A phenylalanine on a target helix, with a leucine and a methionine nearby, makes a hydrophobic patch in an otherwise rather acidic site. The target is subunit IIB of a PTS sugar transporter from Bacillales, and the binder is a nanobody.

Target sequence: MKTILVVCSSGLGTSLMIRLHLTSILQEIGLKAHVEQSDSSSIDLYNADLIIGARQIVAALDIAPDIERIALDSLTDKEHLRERLLASSWFQQGMGNGVDNP

Starting nanobody: QVQLVESGGGVVQPGRSLRLSCAASGSISRVLMMGWYRQAPGKQRELVASILGSSGITNYADSVKGRFTISRDNSKNTMYLQMNSLKPEDTAVYYCYALVLEKLSAGGEKMYAYWGQGTQVTVSS

Numbering runs sequentially along each chain, not by an antibody scheme. Structures and outcomes alike are computed, not measured, with each effect read from a comparison of predicted interfaces. Each round edits the template, the best design so far.

We begin with L52F+L101I. The binder's Leu52, in CDR2, packs against target Glu83, and its Leu101, in CDR3, against target Glu28. If both edits are applied, predicted binding drops sharply. No reliable pose emerges. Either the bulkier ring or the beta-branched isoleucine may fit badly, but we cannot say which.

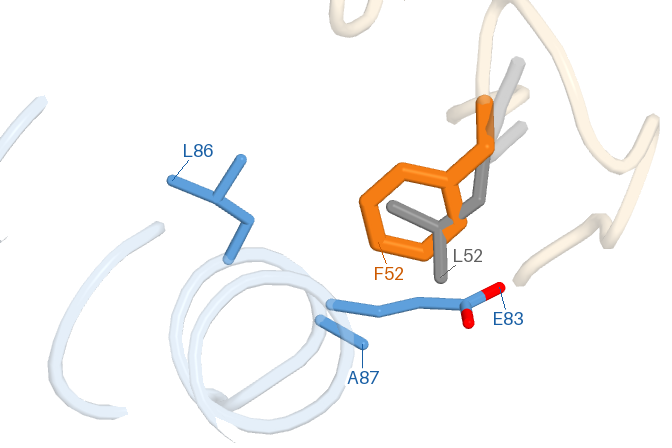
L52F beside target Glu83, Leu86 and Ala87, with the old side chain gray, the new one orange and target residues blue. Each close-up shows one of several predicted models, with close polar atoms joined by dashes; some don't hold up in repeat predictions, and the text doesn't count them.

K110E changes a CDR3 lysine that lies against target Asp100 and forms a salt bridge with it. On this prediction, binding would be much weaker. The complex is left uncertain, probably because reversing the charge turns an attraction into a repulsion.

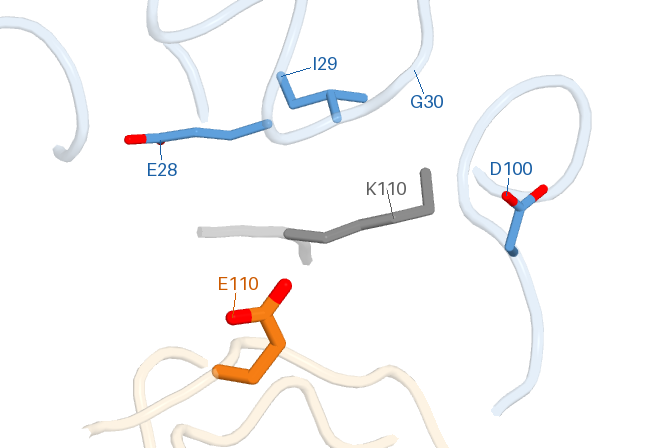
K110E laid onto the template's pose, with target Glu28, Ile29 and Asp100.

L99Y+A113L alters two CDR3 residues. Leu99 sits on target Phe91 and Met95, while Ala113 touches target Val99 and hydrogen bonds to Asp100, backbone to backbone. The modelled pair places above the template and is carried forward. Tyr99 keeps the Phe91 contact, Leu113 only grazes target Val99, and binder Ser54 now bonds to Glu83 through backbone instead of side chain. Aromatic packing on Phe91 may help, though neither edit is tested alone.

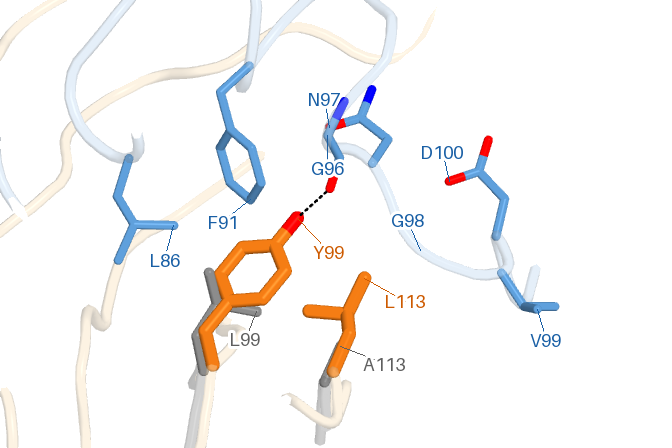
L99Y+A113L among target Leu86, Phe91, Val99 and Asp100.

R30Y+L52A replaces CDR1's Arg30, which pairs with target Glu79 but lies near the like-charged Arg82, and Leu52, which rests on Glu83. This variant will presumably bind far more weakly than the template. It finds no convincing pose. Losing the salt bridge, the leucine's bulk or both could be responsible.

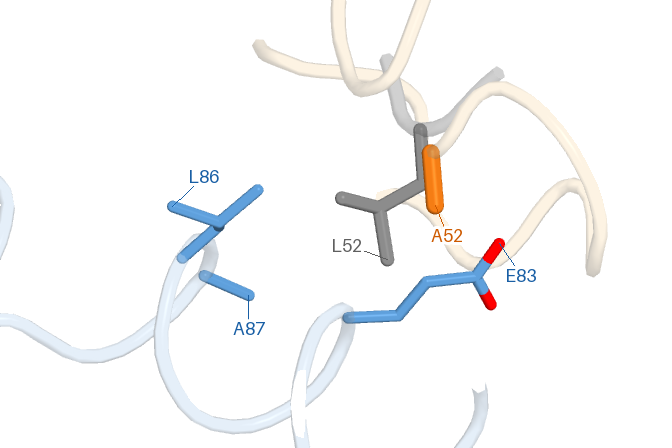
L52A with target Glu83, Leu86 and Ala87.

S54R edits the CDR2 serine that has a backbone hydrogen bond to target Glu83. My guess from the prediction is that it strengthens binding, and it joins the template. Arg54 keeps that bond, lies along Glu79 and Glu83, and reaches a salt bridge with target Asp77. A long, positive side chain seems well suited to this cluster of carboxylates.

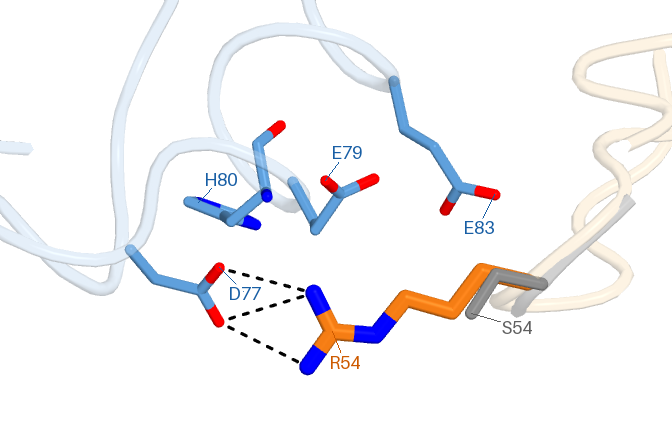
S54R with target Asp77, Glu79, His80 and Glu83.

Y99D comes next. In the current template, binder Tyr99 packs on target Phe91 and Val99 and hydrogen bonds to the backbone of Met95. The variant is predicted to bind much worse. No dependable pose remains, likely because a short carboxylate cannot cover a hydrophobic patch and is costly to bury.

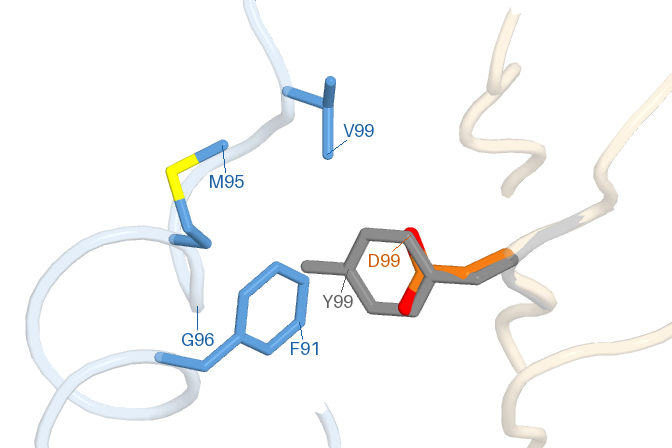
Y99D laid onto the template's pose, with target Phe91, Met95, Gly96 and Val99.

L32M+Y99E changes the same tyrosine along with CDR1's Leu32, which contacts target Arg82 and Leu86. With these edits, computed binding falls steeply. Again the binder cannot be placed with confidence. An acid beside Phe91 is my suspect, given the aspartate result, but the methionine may contribute.

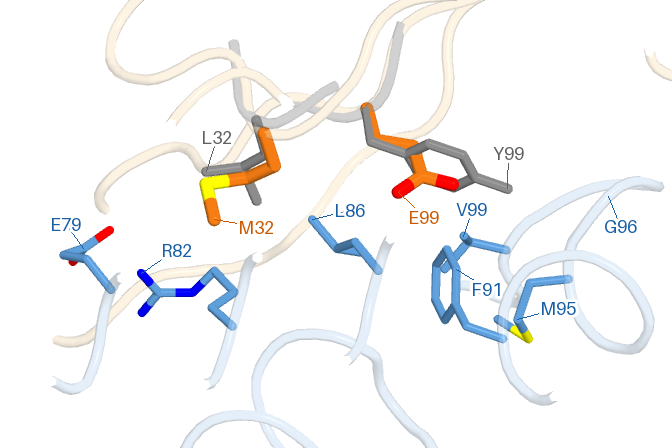
L32M+Y99E laid onto the template's pose, with target Arg82, Leu86, Phe91 and Val99.

S55R replaces a CDR2 serine that holds target Glu83 through both side-chain and backbone hydrogen bonds. The prediction makes binding far weaker. Arg55 finds no lasting partner, and neighbouring Arg54 loses its Asp77 salt bridge, Glu79 packing and Glu83 hydrogen bond. New contacts from binder Leu52 to Leu86 and binder Met111 to Phe91 do not compensate. The small serine apparently holds this loop in place.

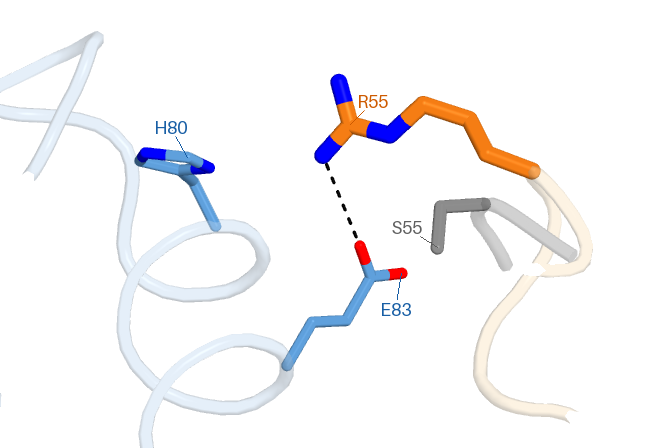
S55R with target His80 and Glu83.

R30K revisits the binder arginine that bridges to target Glu79 near Arg82. Its predicted binding is about level with the template, which stays unchanged. Lys30 has the same salt bridge and the same like-charged neighbour, so either basic side chain seems to serve.

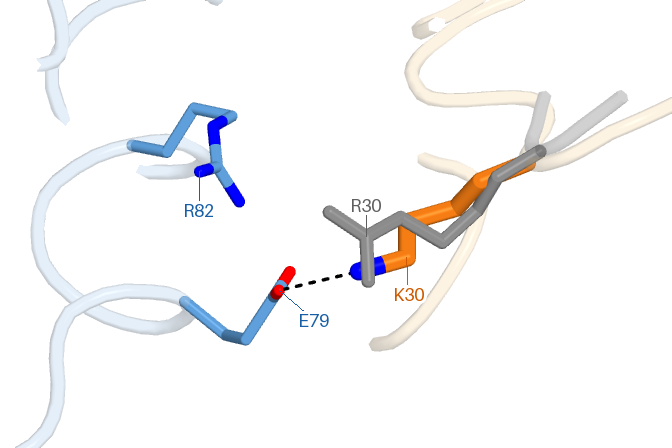
R30K with target Glu79 and Arg82.

R54K+Y99D changes both the arginine paired with target Asp77 and the tyrosine on target Phe91. We should expect much weaker binding than the template's. There is no trustworthy pose, but Y99D did that alone, so we learn little about lysine at 54.

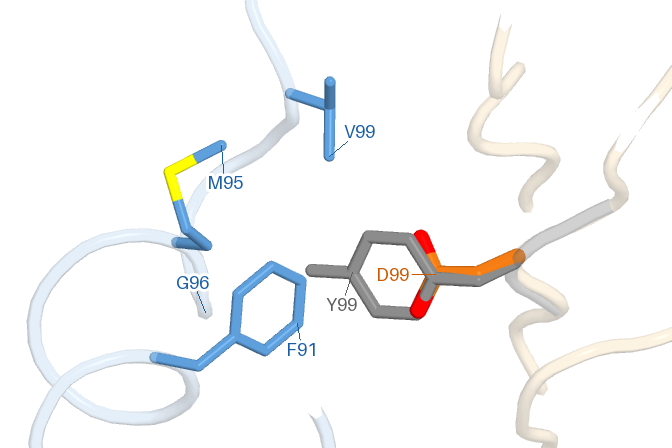
Y99D laid onto the template's pose, with target Phe91, Met95, Gly96 and Val99.

L52R puts a positive charge in place of the leucine lying against target Glu83. My reading of the model is that it greatly weakens binding. The nanobody adopts a different pose, with Arg52 packing on target Phe91 and hydrogen bonding to its backbone. Despite the nearby acid, the original spot seems to need nonpolar packing.

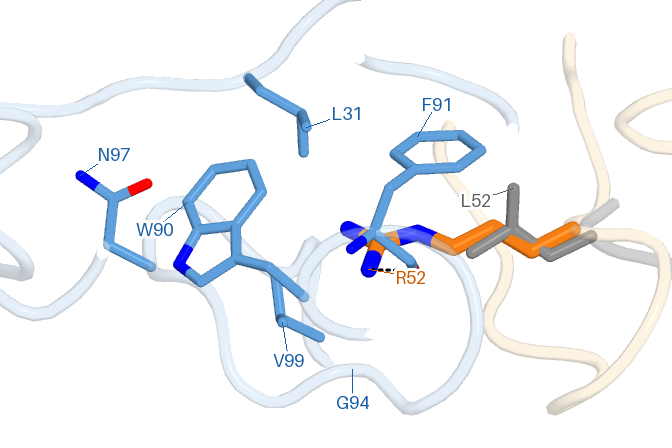
L52R with the earlier binder laid onto the variant's pose, near target Trp90, Phe91 and Val99.

G53K+E109A alters CDR2's Gly53, which scarcely touches target Glu83, and CDR3's Glu109, which sits near the like-charged target Glu28. The variant is predicted to bind better and becomes the template. Lys53 and Ala109 only brush those same residues, so new contacts do not explain the gain. Relieving repulsion and adding positive charge near an acidic surface are both plausible, and the credit cannot be divided.

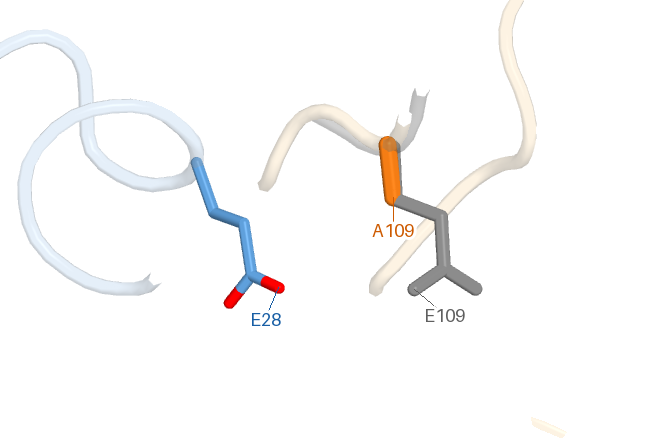
E109A beside target Glu28.

I57L+Y99F edits CDR2's Ile57, which grazes target Arg84, and Tyr99, which lies on target Phe91 and Val99 and now hydrogen bonds to the Gly96 backbone. If the pair is applied, predicted binding goes down. Leu57 barely reaches target Ala87. Phe99 keeps the packing and adds Met95, but has no hydroxyl for the hydrogen bond, and binder Tyr112 loses contact with target Asn101. The missing hydroxyl may matter, although I57L clouds the comparison.

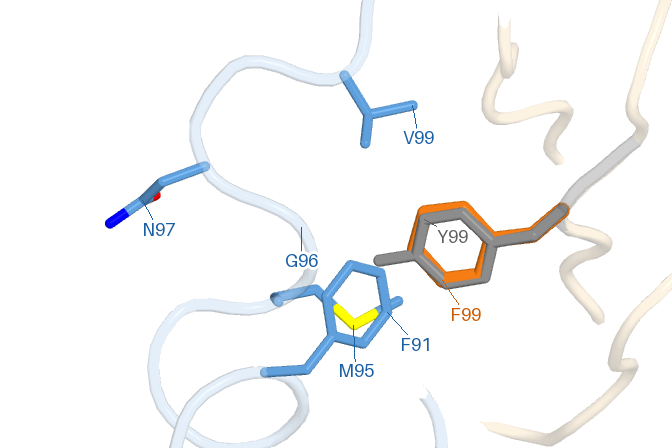
Y99F with target Phe91, Met95, Gly96 and Val99.

Y114A trims the CDR3 tyrosine resting on target Pro102. By this calculation, binding would be far weaker. Ala114 makes no steady contact, binder Lys110 loses its packing and salt bridge with Asp100, and Tyr99 leaves target Val99. Binder Asn59, Met111 and Trp115 gain contacts with target Gln92, Phe91 and Val99 respectively, without making up the loss. The ring on the proline probably keeps CDR3 aligned with the target's tail.

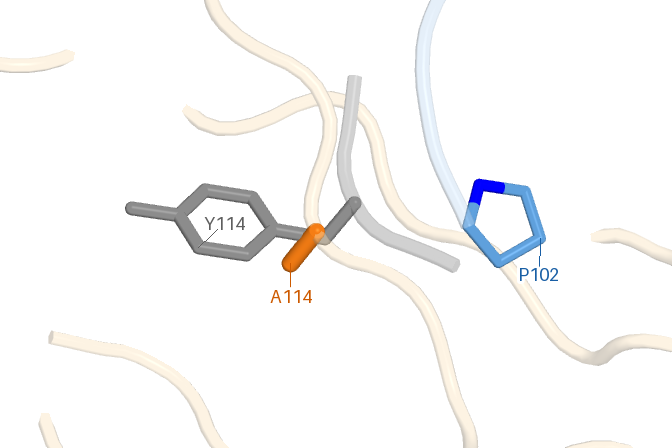
Y114A beside target Pro102.

L52K changes the binder leucine that now contacts both Glu83 and Ala87 of the target. The computed result falls far below the template. No credible pose is found. As with arginine, a long charged side chain seems a poor substitute for compact packing against this helix.

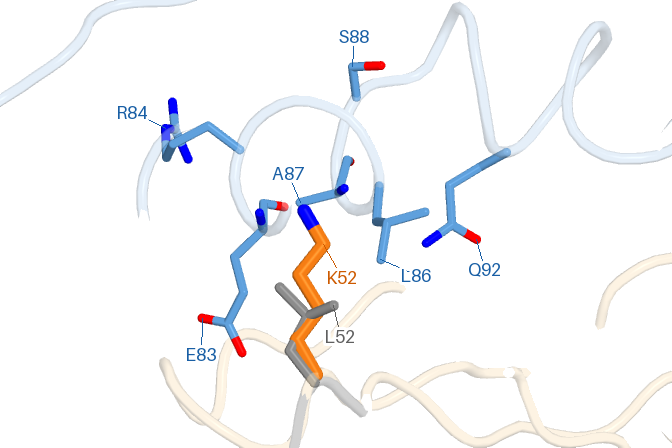
L52K laid onto the template's pose, with target Glu83, Arg84, Leu86 and Ala87.

Y99F+A109Y replaces Tyr99, with its ring on target Phe91 and its bond to Gly96, and Ala109, which just touches target Glu28. The variant is expected to bind much more weakly. Phe99 again packs on target Phe91, Met95 and Val99 without the hydrogen bond, and binder Tyr112 again loses Asn101. Tyr109 packs on Glu28 and binder Tyr97 on Met95, but the extra contact does not pay. Both Phe99 variants lose ground, which points to the hydroxyl without isolating it.

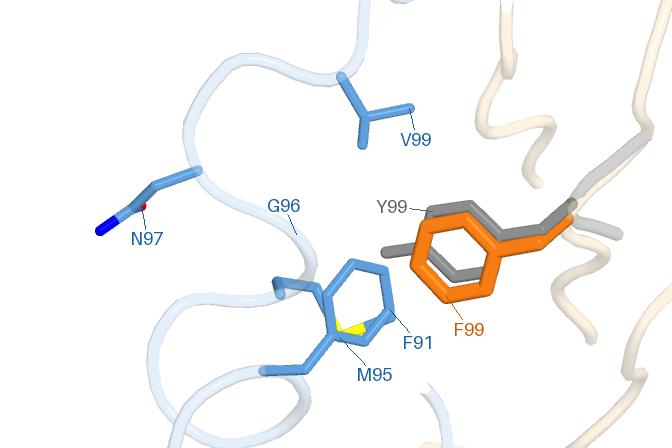
Y99F against target Phe91, Met95, Gly96 and Val99.

The best design overall carries G53K+S54R+L99Y+E109A+A113L. It is predicted to bind far better than the starting nanobody, with a confidently modelled interface.

Final nanobody: QVQLVESGGGVVQPGRSLRLSCAASGSISRVLMMGWYRQAPGKQRELVASILKRSGITNYADSVKGRFTISRDNSKNTMYLQMNSLKPEDTAVYYCYAYVLEKLSAGGAKMYLYWGQGTQVTVSS

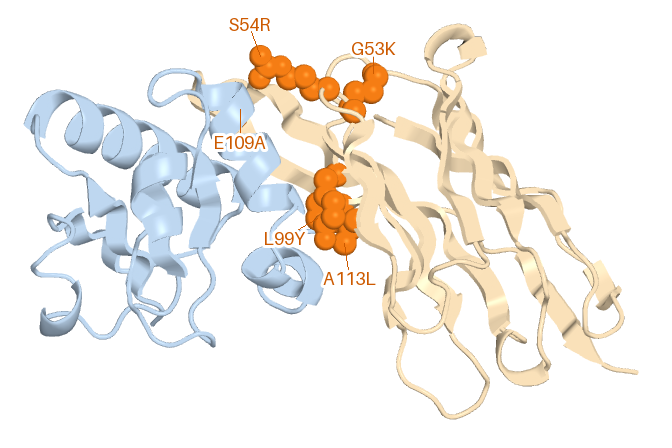
The final complex, with the target pale blue, the binder pale orange and the side chains that differ from the start as orange spheres.

For this target, the predictions favor a hydrophobic centre with well-placed positive charges around it. At the centre, binder Tyr99 covers target Phe91 and Val99 and bonds to the nearby backbone, while Leu32, Met33 and Met111 pack on Leu86. Binder position 52 does best as leucine, against Glu83 and Ala87, and position 55 as a small serine bonded to Glu83. The favored charges are Arg54 for target Asp77, arginine or lysine at 30 for Glu79, and Lys110 for Asp100. Along the target's tail, CDR3 makes backbone hydrogen bonds and does best with Tyr114 kept on Pro102. Lys53, Ala109 and Leu113 are supported only as members of paired edits.

The predictions argue against acids at binder positions 99 and 110, long basic side chains at 52, arginine at 55 and trimming 114 to alanine, and more tentatively against phenylalanine at 99. An acidic site does not welcome positive charge everywhere: it seems to help where it reaches a carboxylate without displacing existing packing or hydrogen bonds.